Target, a CMP/dCMP-type deaminase domain-containing protein from Micromonosporaceae: MELTERALIQAAAAVARLRRHGDRHTVAAAVLSPDGRVFTGVDVRRGGGPAGIAGAERAAGSAADVGGACAEVVAVGTAATQGVRELRTIVTVGDRGRQVREPCADCRRLLAELFPDLRIILGTPEEPYVMTVAELSVRQP

Starting binder, a nanobody: QVQLVETGGGLVQPGGSLRLSCTASGFSLDHSLMTWYRQAPGKQRELVAVIIIIFGITNYTDSVRGRFTISRDNTKNMVYLQMNSLKPEDTAVYYCNVHDSSSWGQGTQVTVSS

Predicted structure:
């Protein structure tokens, strides 16, 4: 639904703006369960910027190649702590919510294994679209 | 048991107002994305408004934007739909639900007629 997807982007954006501190917690995710509950998370990185690992060079890989906890994993973990086993939709945002982001390679792989029917909101805040995590994993293995 | 009960419907003249209530029992609305839907005779159920309770984030369909307001009262575990400037095309049974739930209550009838 367009209204619910817009609301989920706004929730992630609100958390991104509320919890950002300098260059920490600049990425936030929101997840929606089938029973209508919303959970959020911010990225957890080692210090020193988006990758969070000083001196460890990721090749052309994503932040997941260097470790850390992506906002998506934190949001899924928050839902799991509340006993939520099924997930319907997830969105990840950066840049104070102005940017919708794709999950990193490790997050895509994990989500595809655990929740292949999970819907991921992609695109931009102005023109969002949805793919399942399974579909995205085929496109970006 | 988890239940959602709609109240507040009635017969009203065009231009009038009604306030619908949705009472939740058996669970807390705190993390909920709550929705109001409506279904006119012979039509599919359509989404009208949404609220994410903990953030107070709201969204509306274009046909009701500016006339309807969804809100919450967390102390009473309730969600409201304030409907102003009602039109005959707003006549429908109104339902509240948690998003993506297949379990529907009886709804509350709103009839806008001169």
């Amino acid at each position: 639904m367009e209204l619910t997807e817009r609301a989920l982007i706004q929730a992630a954006a609100a958390v991104a703006r509320l919890r950002r501190h300098g260059d920490r917690h600049t990425v936030a995710a929101a997840v929606l369960s089938p029973d209508g509950r919303v959970f959020t998370g911010v990225d957890v990185r080692r210090g020193g910027g988006p990758a969070g690992i000083a001196g460890a060079e990721r090749a052309a890989g994503s932040a997941a190649d260097v470790g850390g906890a992506c906002a998506e994993v934190v949001a899924v973990g928050t839902a799991a702590t509340q006993g939520v086993r099924e997930l319907r939709t997830i969105v990840t945002v950066g840049d104070r919510g102005r940017q919708v982001r794709e999950p990193c390679a490790d997050c895509r792989r994990l989500l595809a294994e655990l929740f292949p029917d999970l819907r991921i909101i992609l695109g931009t805040p102005e023109e969002p679209y949805v793919m399942t995590v399974a579909e995205l994993s085929v496109r970006q293995p | 048991q988890v239940q959602l009960v709609e109240t507040g419907g009635g017969l009203v003249q065009p231009g009038g107002s009604l306030r619908l209530s949705c009472t939740a029992s058996g669970f807390s609305l705190d993390h909920s994305l709550m929705t109001w839907y409506r279904q006119a005779p012979g039509k599919q159920r359509e989404l009208v408004a949404v609220i994410i309770i903990i953030f107070g984030i709201t969204n509306y369909t274009d046909s009701v934007r500016g006339r309807f307001t969804i809100s919450r009262d967390n102390t009473k575990n309730m969600v409201y739909l304030q409907m102003n400037s009602l039109k005959p095309e707003d006549t429908a049974v109104y339902y509240c639900n948690v998003h993506d739930s297949s379990s529907w209550g009886q709804g509350t009838q709103v009839t806008v007629s001169s």

Residues are numbered sequentially along each chain, not by an antibody scheme. All structures and effects described here are computed, not measured by experiment.

The site on the target combines a helical face (L3 to V15) with strand residues L32, G36 to T40 and R88, and loop residues P34 and D35. In the binder's CDR1, H31 and L33 form backbone hydrogen bonds with target V38 and G36, respectively. In CDR2, V50, I52, F55, I57 and N59 line the helix, while framework L47 meets target L3. In CDR3, H99 rests on target T4 and L32, and D100 forms a salt bridge with target R88. Substitutions are all in the binder, and the parent is the best design so far.

## Round 1

The H31Y/V50I/N59H variant is predicted to bind far worse than the parent. In the parent, H31 lies against target R37 and F39, V50 and N59 touch target L3, and N59 hydrogen-bonds to target Q10. All three side chains grow, so crowding is possible, but the variant has no reliable pose to confirm it.

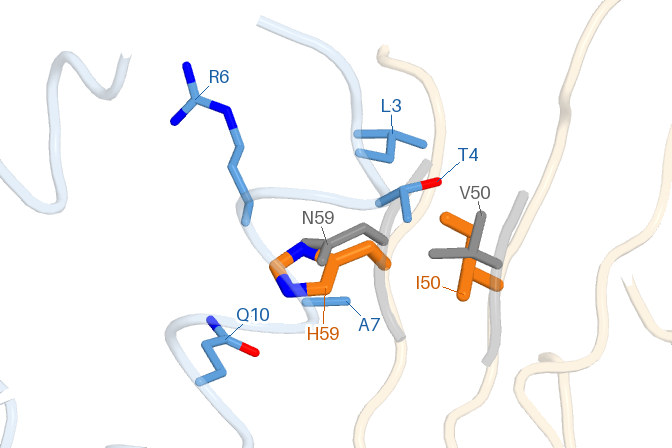
N59H and V50I near target L3, A7 and Q10, with old side chains gray, new ones orange and target residues blue. Throughout, dashed lines are the polar contacts of just the one model drawn; a bond that most other predictions lack is treated as absent in the text.

## Round 2

I52L gives a binder expected to be about as tight as the parent. I52 spans target A7 and V38, whereas leucine reaches only V38. Binder L33 also loses V38, and N59 gains target R6. Either aliphatic shape seems acceptable in this nonpolar spot, and the parent is kept.

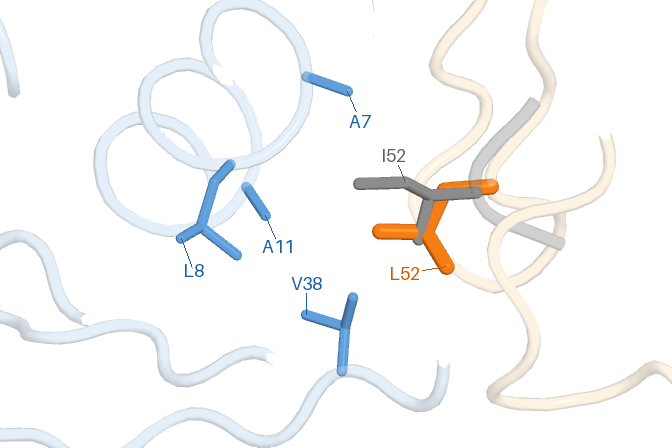
I52L with target A7, L8, A11 and V38.

## Round 3

S32P/L33V/F55L is predicted to leave the binder much poorer, and no dependable pose emerges. Proline may distort CDR1 between its two backbone hydrogen bonds, and valine is shorter than L33, which reaches target T4, L32 and V38. F55L removes a ring from target A11, V15 and T40. These effects cannot be separated.

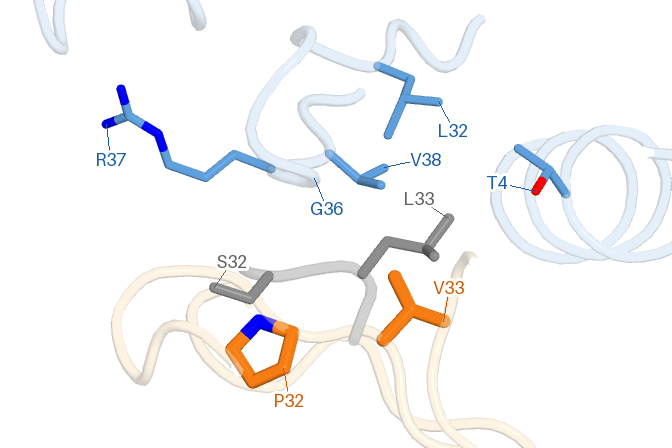
L33V and S32P with target T4, L32, G36, R37 and V38.

## Round 4

For S32R, the modelled interface binds better. Serine only grazes target G36. Arginine lies along target G36 and R37, forms a salt bridge with target D35 and hydrogen-bonds to its backbone. This added reach apparently outweighs the like charge of R37 and some lost packing by binder H31 and L33. S32R is carried forward.

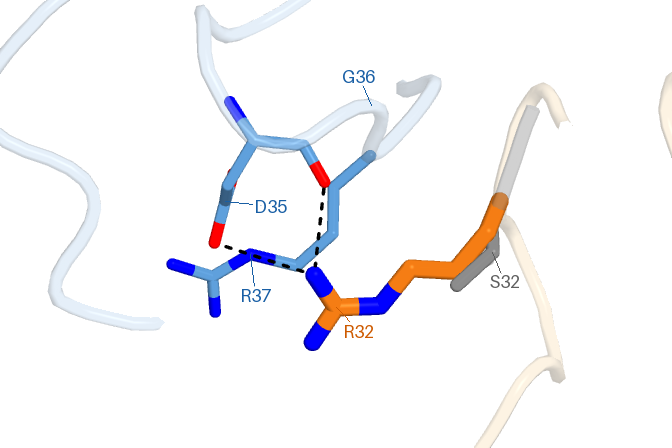
S32R with target D35, G36 and R37.

## Round 5

The R32E/N59I/D100E variant falls far below the parent in predicted binding. With no trustworthy pose, explanations are tentative. Glutamate at 32 could repel target D35, isoleucine cannot reproduce the side-chain hydrogen bond from N59 to target Q10, and E100 lengthens the partner of target R88.

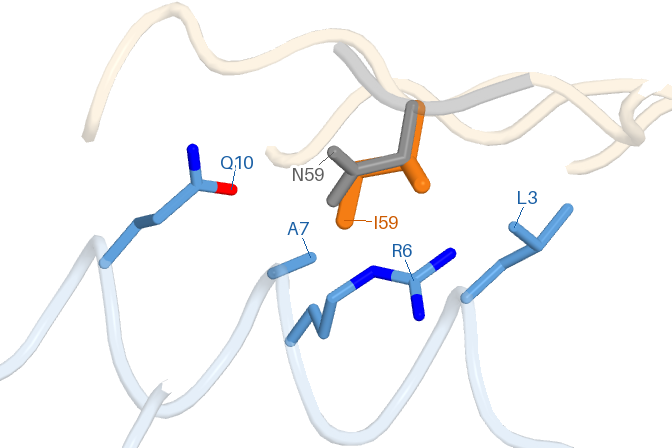
N59I near target L3, R6, A7 and Q10, with the variant laid onto the earlier design's pose.

## Round 6

R32I/I52T/V98I yields a far looser binder by prediction, and it cannot be placed with confidence. The changes remove the charge that pairs with target D35, put a hydroxyl beside nonpolar target A7 and V38, and enlarge V98, which touches D35. Any of them could contribute.

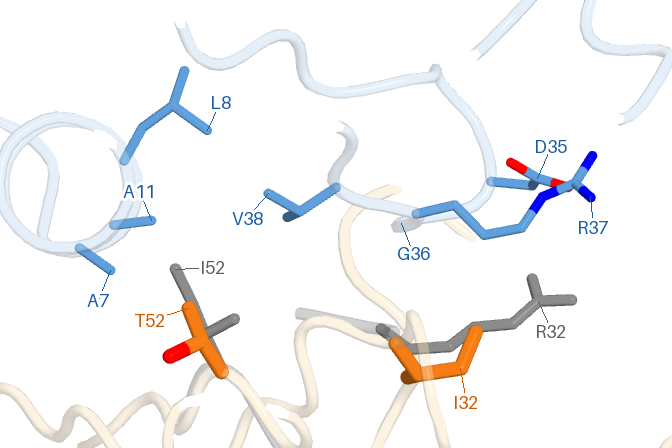
R32I and I52T with target A7, D35, R37 and V38.

## Round 7

Against the parent, V50H is predicted to make a poorer binder. Valine touches only target L3, while histidine also reaches target A7 and hydrogen-bonds to the L3 backbone. Binder H31 regains contacts, but R32, L33 and I57 lose target G36, T4 and A7, respectively. The larger, more polar ring may unsettle the surrounding packing.

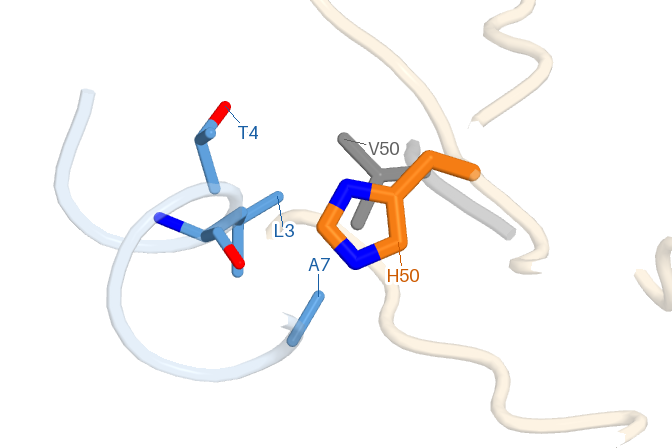
V50H with target L3, T4 and A7.

## Round 8

With L33Y/I52P/D100F, the interface is computed to bind much worse, and the pose is unresolved. Tyrosine adds bulk near target T4 and L32, proline could distort CDR2 beside target A7 and V38, and phenylalanine cannot form a salt bridge with target R88. The cause remains uncertain.

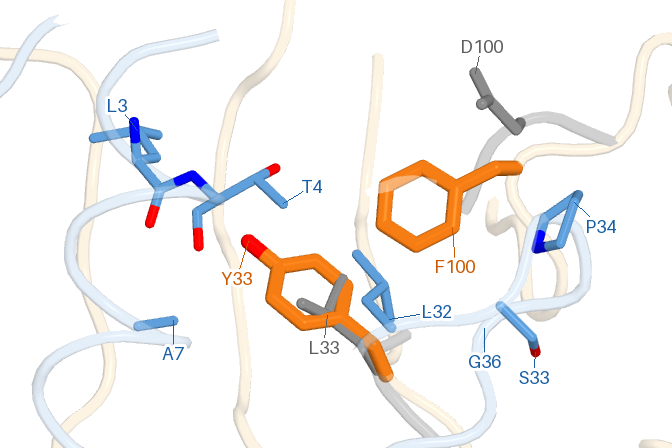
L33Y and D100F near target T4, L32, P34 and G36, with the variant laid onto the earlier design's pose.

## Round 9

Predicted binding of H31W/L33I/D100T trails the parent by a wide margin. W31 and I33 keep their backbone hydrogen bonds and add packing on target R37 and V38, respectively. T100 trades the salt bridge with target R88 for simple contact and a hydrogen bond to the target P34 backbone. The contacts do not explain so large a loss.

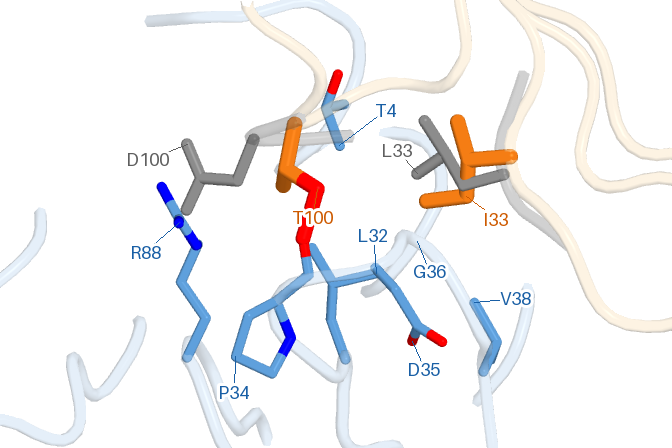
L33I and D100T with target L32, P34, V38 and R88.

## Round 10

H31F/N59P/H99L is expected to be a much looser binder than the parent. F31 keeps the backbone bond to target V38, and L99 adds target R88 to its contact with target L32. P59 touches target A7 but gives up asparagine's hydrogen bonds to target L3 and Q10, a plausible though unisolated cause.

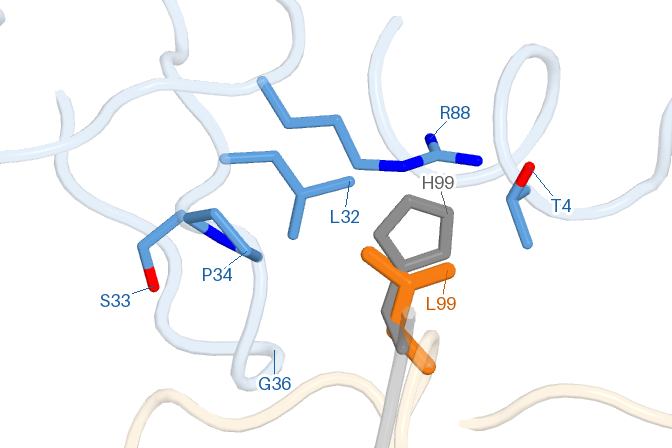
H99L with target T4, L32, G36 and R88.

## Round 11

L33F/H99Y is predicted to weaken the binder greatly. F33 extends its packing beyond target T4 and L32 to A7, G36 and V38, and Y99 adds T4. Meanwhile binder R32 loses target G36, and V98 loses target D35. Two larger rings sharing one patch may fit poorly despite touching more residues.

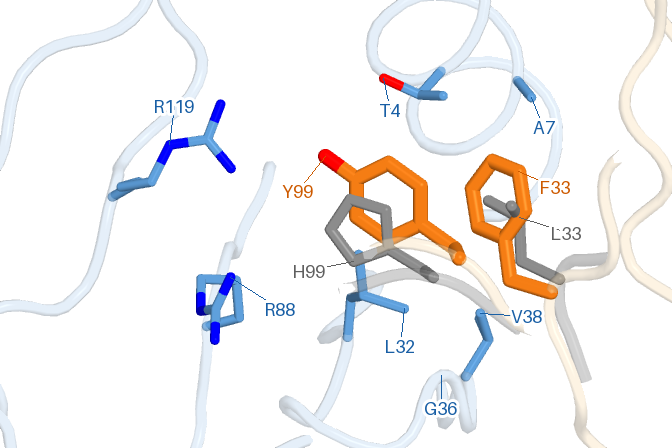
L33F and H99Y with target T4, A7, L32 and V38.

## Round 12

The I57N/N59S interface is modelled as binding far worse. N57 hydrogen-bonds to target Q10 and the A7 backbone, but loses isoleucine's packing on A7 and A11. S59 still touches target L3 but makes neither of asparagine's hydrogen bonds. The new polar contacts seem not to repay these losses along the helix.

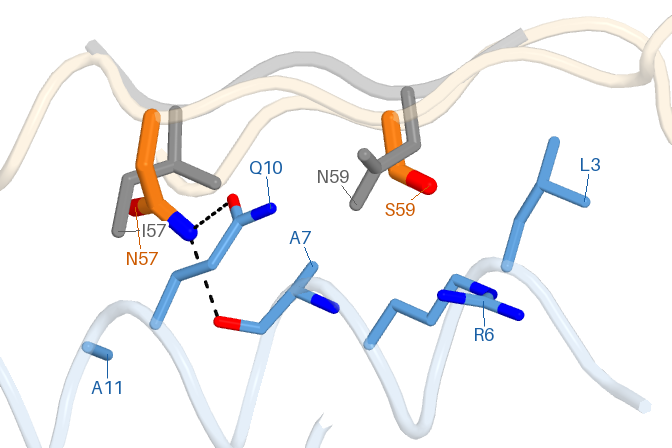
I57N and N59S with target L3, A7, Q10 and A11.

## Round 13

The L33I/F55V/N59V variant greatly underperforms the parent in predicted binding. I33 exchanges target T4 for V38, and V55 retains target A11 but loses V15 and T40. V59 lies against target L3, R6 and A7 without hydrogen bonds. Thinner helix coverage and the lost bond to target Q10 may both matter.

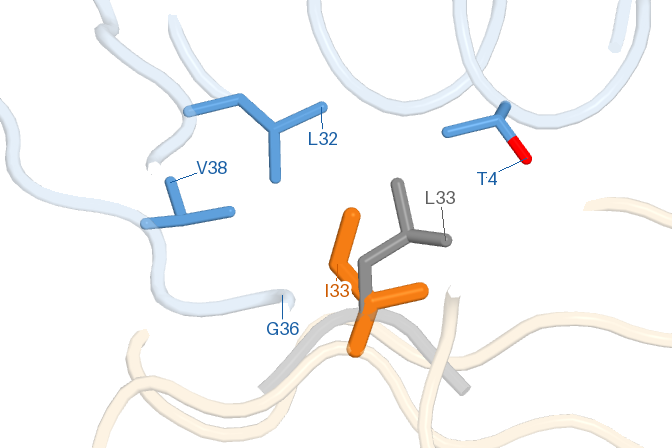
L33I with target T4, L32, G36 and V38.

## Round 14

H31Q/D100G gives a binder predicted to be tighter than the parent. Q31 keeps the backbone bond to target V38 and adds packing on target R37. G100 gives up the salt bridge with target R88 and only brushes target P34, while binder H99 gains a backbone hydrogen bond with target G36. Glycine may let CDR3 settle differently, although neither substitution is tested alone. Both are carried forward.

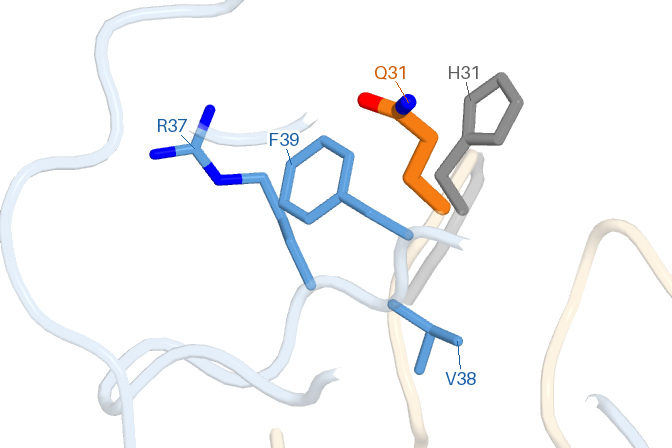
H31Q with target R37, V38 and F39.

## Round 15

H99N is predicted to leave binding essentially unchanged. Asparagine loses histidine's packing on target T4 and L32 but keeps the backbone bond with target G36, suggesting that the ring contributes little here. Binder R65 also comes near the like charge of target R6. The parent is retained.

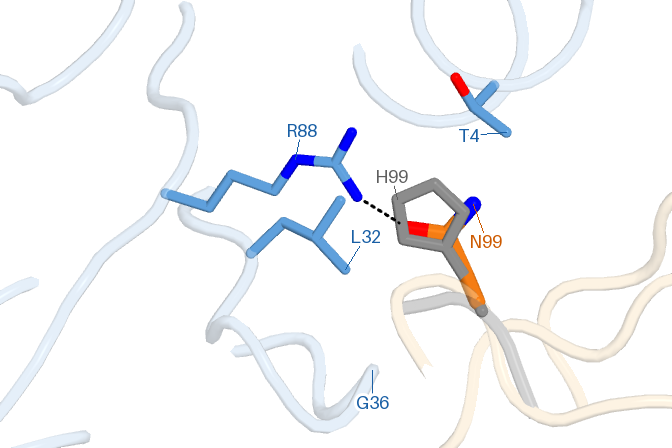
H99N with target T4, L32, G36 and R88.

## Round 16

For V98D/G100S, the computed interface binds worse. Both positions remain at the fringe of the target's P34 to G36 segment, but binder H99 trades its backbone bond with G36 for hydrogen bonds to target R88. Repulsion between D98 and target D35, or the loss of glycine's flexibility, could be responsible.

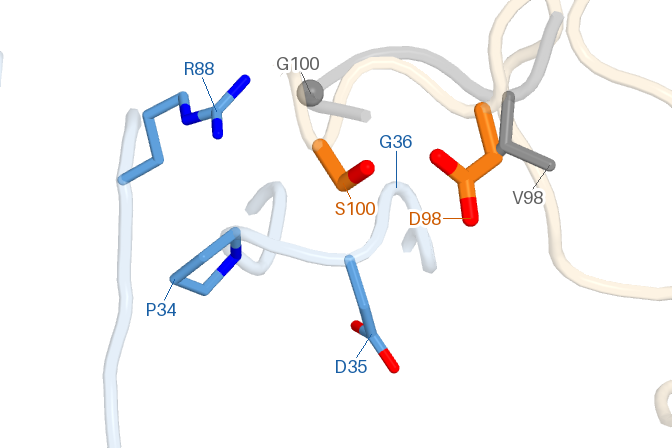
G100S and V98D with target P34, D35, G36 and R88.

## Round 17

The R32Y/F55L/I57V variant is predicted to outperform the parent. Y32 lies on target G36 and R37, giving up the bonds to target D35 but removing the like charge beside R37. L55 keeps target A11 and V15 without T40, and V57 keeps target A7 and Q10 without A11. Binder L33 regains target V38 and the T58 backbone hydrogen-bonds to Q10, although H99 loses its bond with G36. Charge relief and a closer fit to the helix are both possible reasons. All three substitutions are kept.

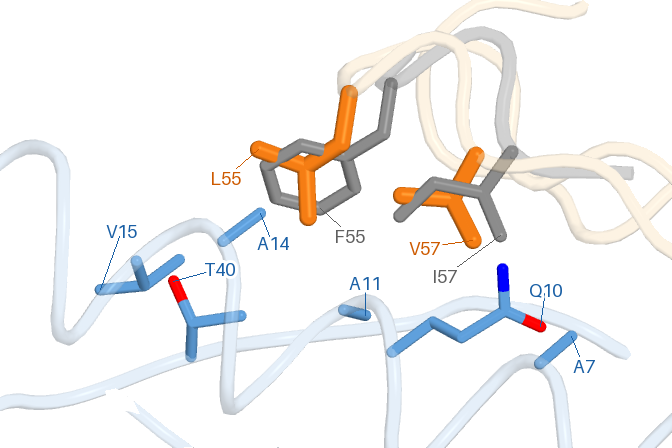
I57V and F55L with target A7, Q10, A11, V15 and T40.

## The resulting design

The best design overall is H31Q/S32Y/F55L/I57V/D100G relative to the start. It has a confidently modelled interface and is predicted to bind far better than the starting nanobody.

Final sequence: QVQLVETGGGLVQPGGSLRLSCTASGFSLDQYLMTWYRQAPGKQRELVAVIIIILGVTNYTDSVRGRFTISRDNTKNMVYLQMNSLKPEDTAVYYCNVHGSSSWGQGTQVTVSS

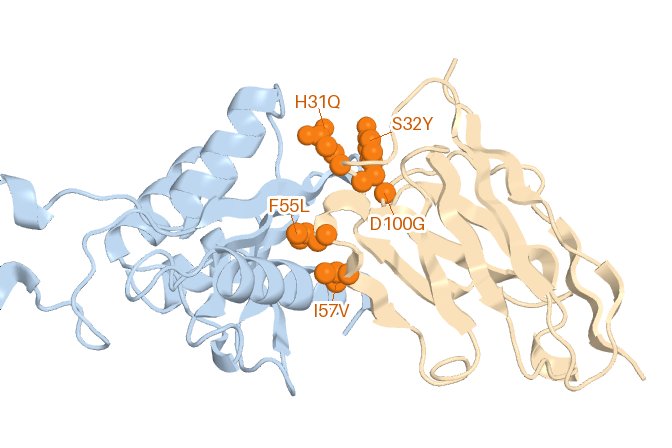
The final complex, with the target pale blue, the binder pale orange and side chains that differ from the start as orange spheres.

At the target strand, the predictions favor backbone hydrogen bonds from binder positions 31 and 33 to V38 and G36. The preferred side chains are glutamine at 31, leucine at 33, and one at 32 large enough to lie along target R37, such as arginine or tyrosine. Salt bridges to target D35 and R88 appear dispensable, and glycine serves at binder position 100.

Along the target helix, the predictions favor modest aliphatic side chains at binder positions 47, 50, 52, 55 and 57, with N59 hydrogen-bonding to target Q10. Binder position 99 accepts histidine or asparagine.

Histidine at 50 is disfavored on its own. Every variant that replaces L33 or N59, or introduces a proline or an acidic residue, also has poorer predicted binding, though always with other substitutions present. Added bulk is best treated cautiously, since more contacts often fail to improve predicted binding to this target.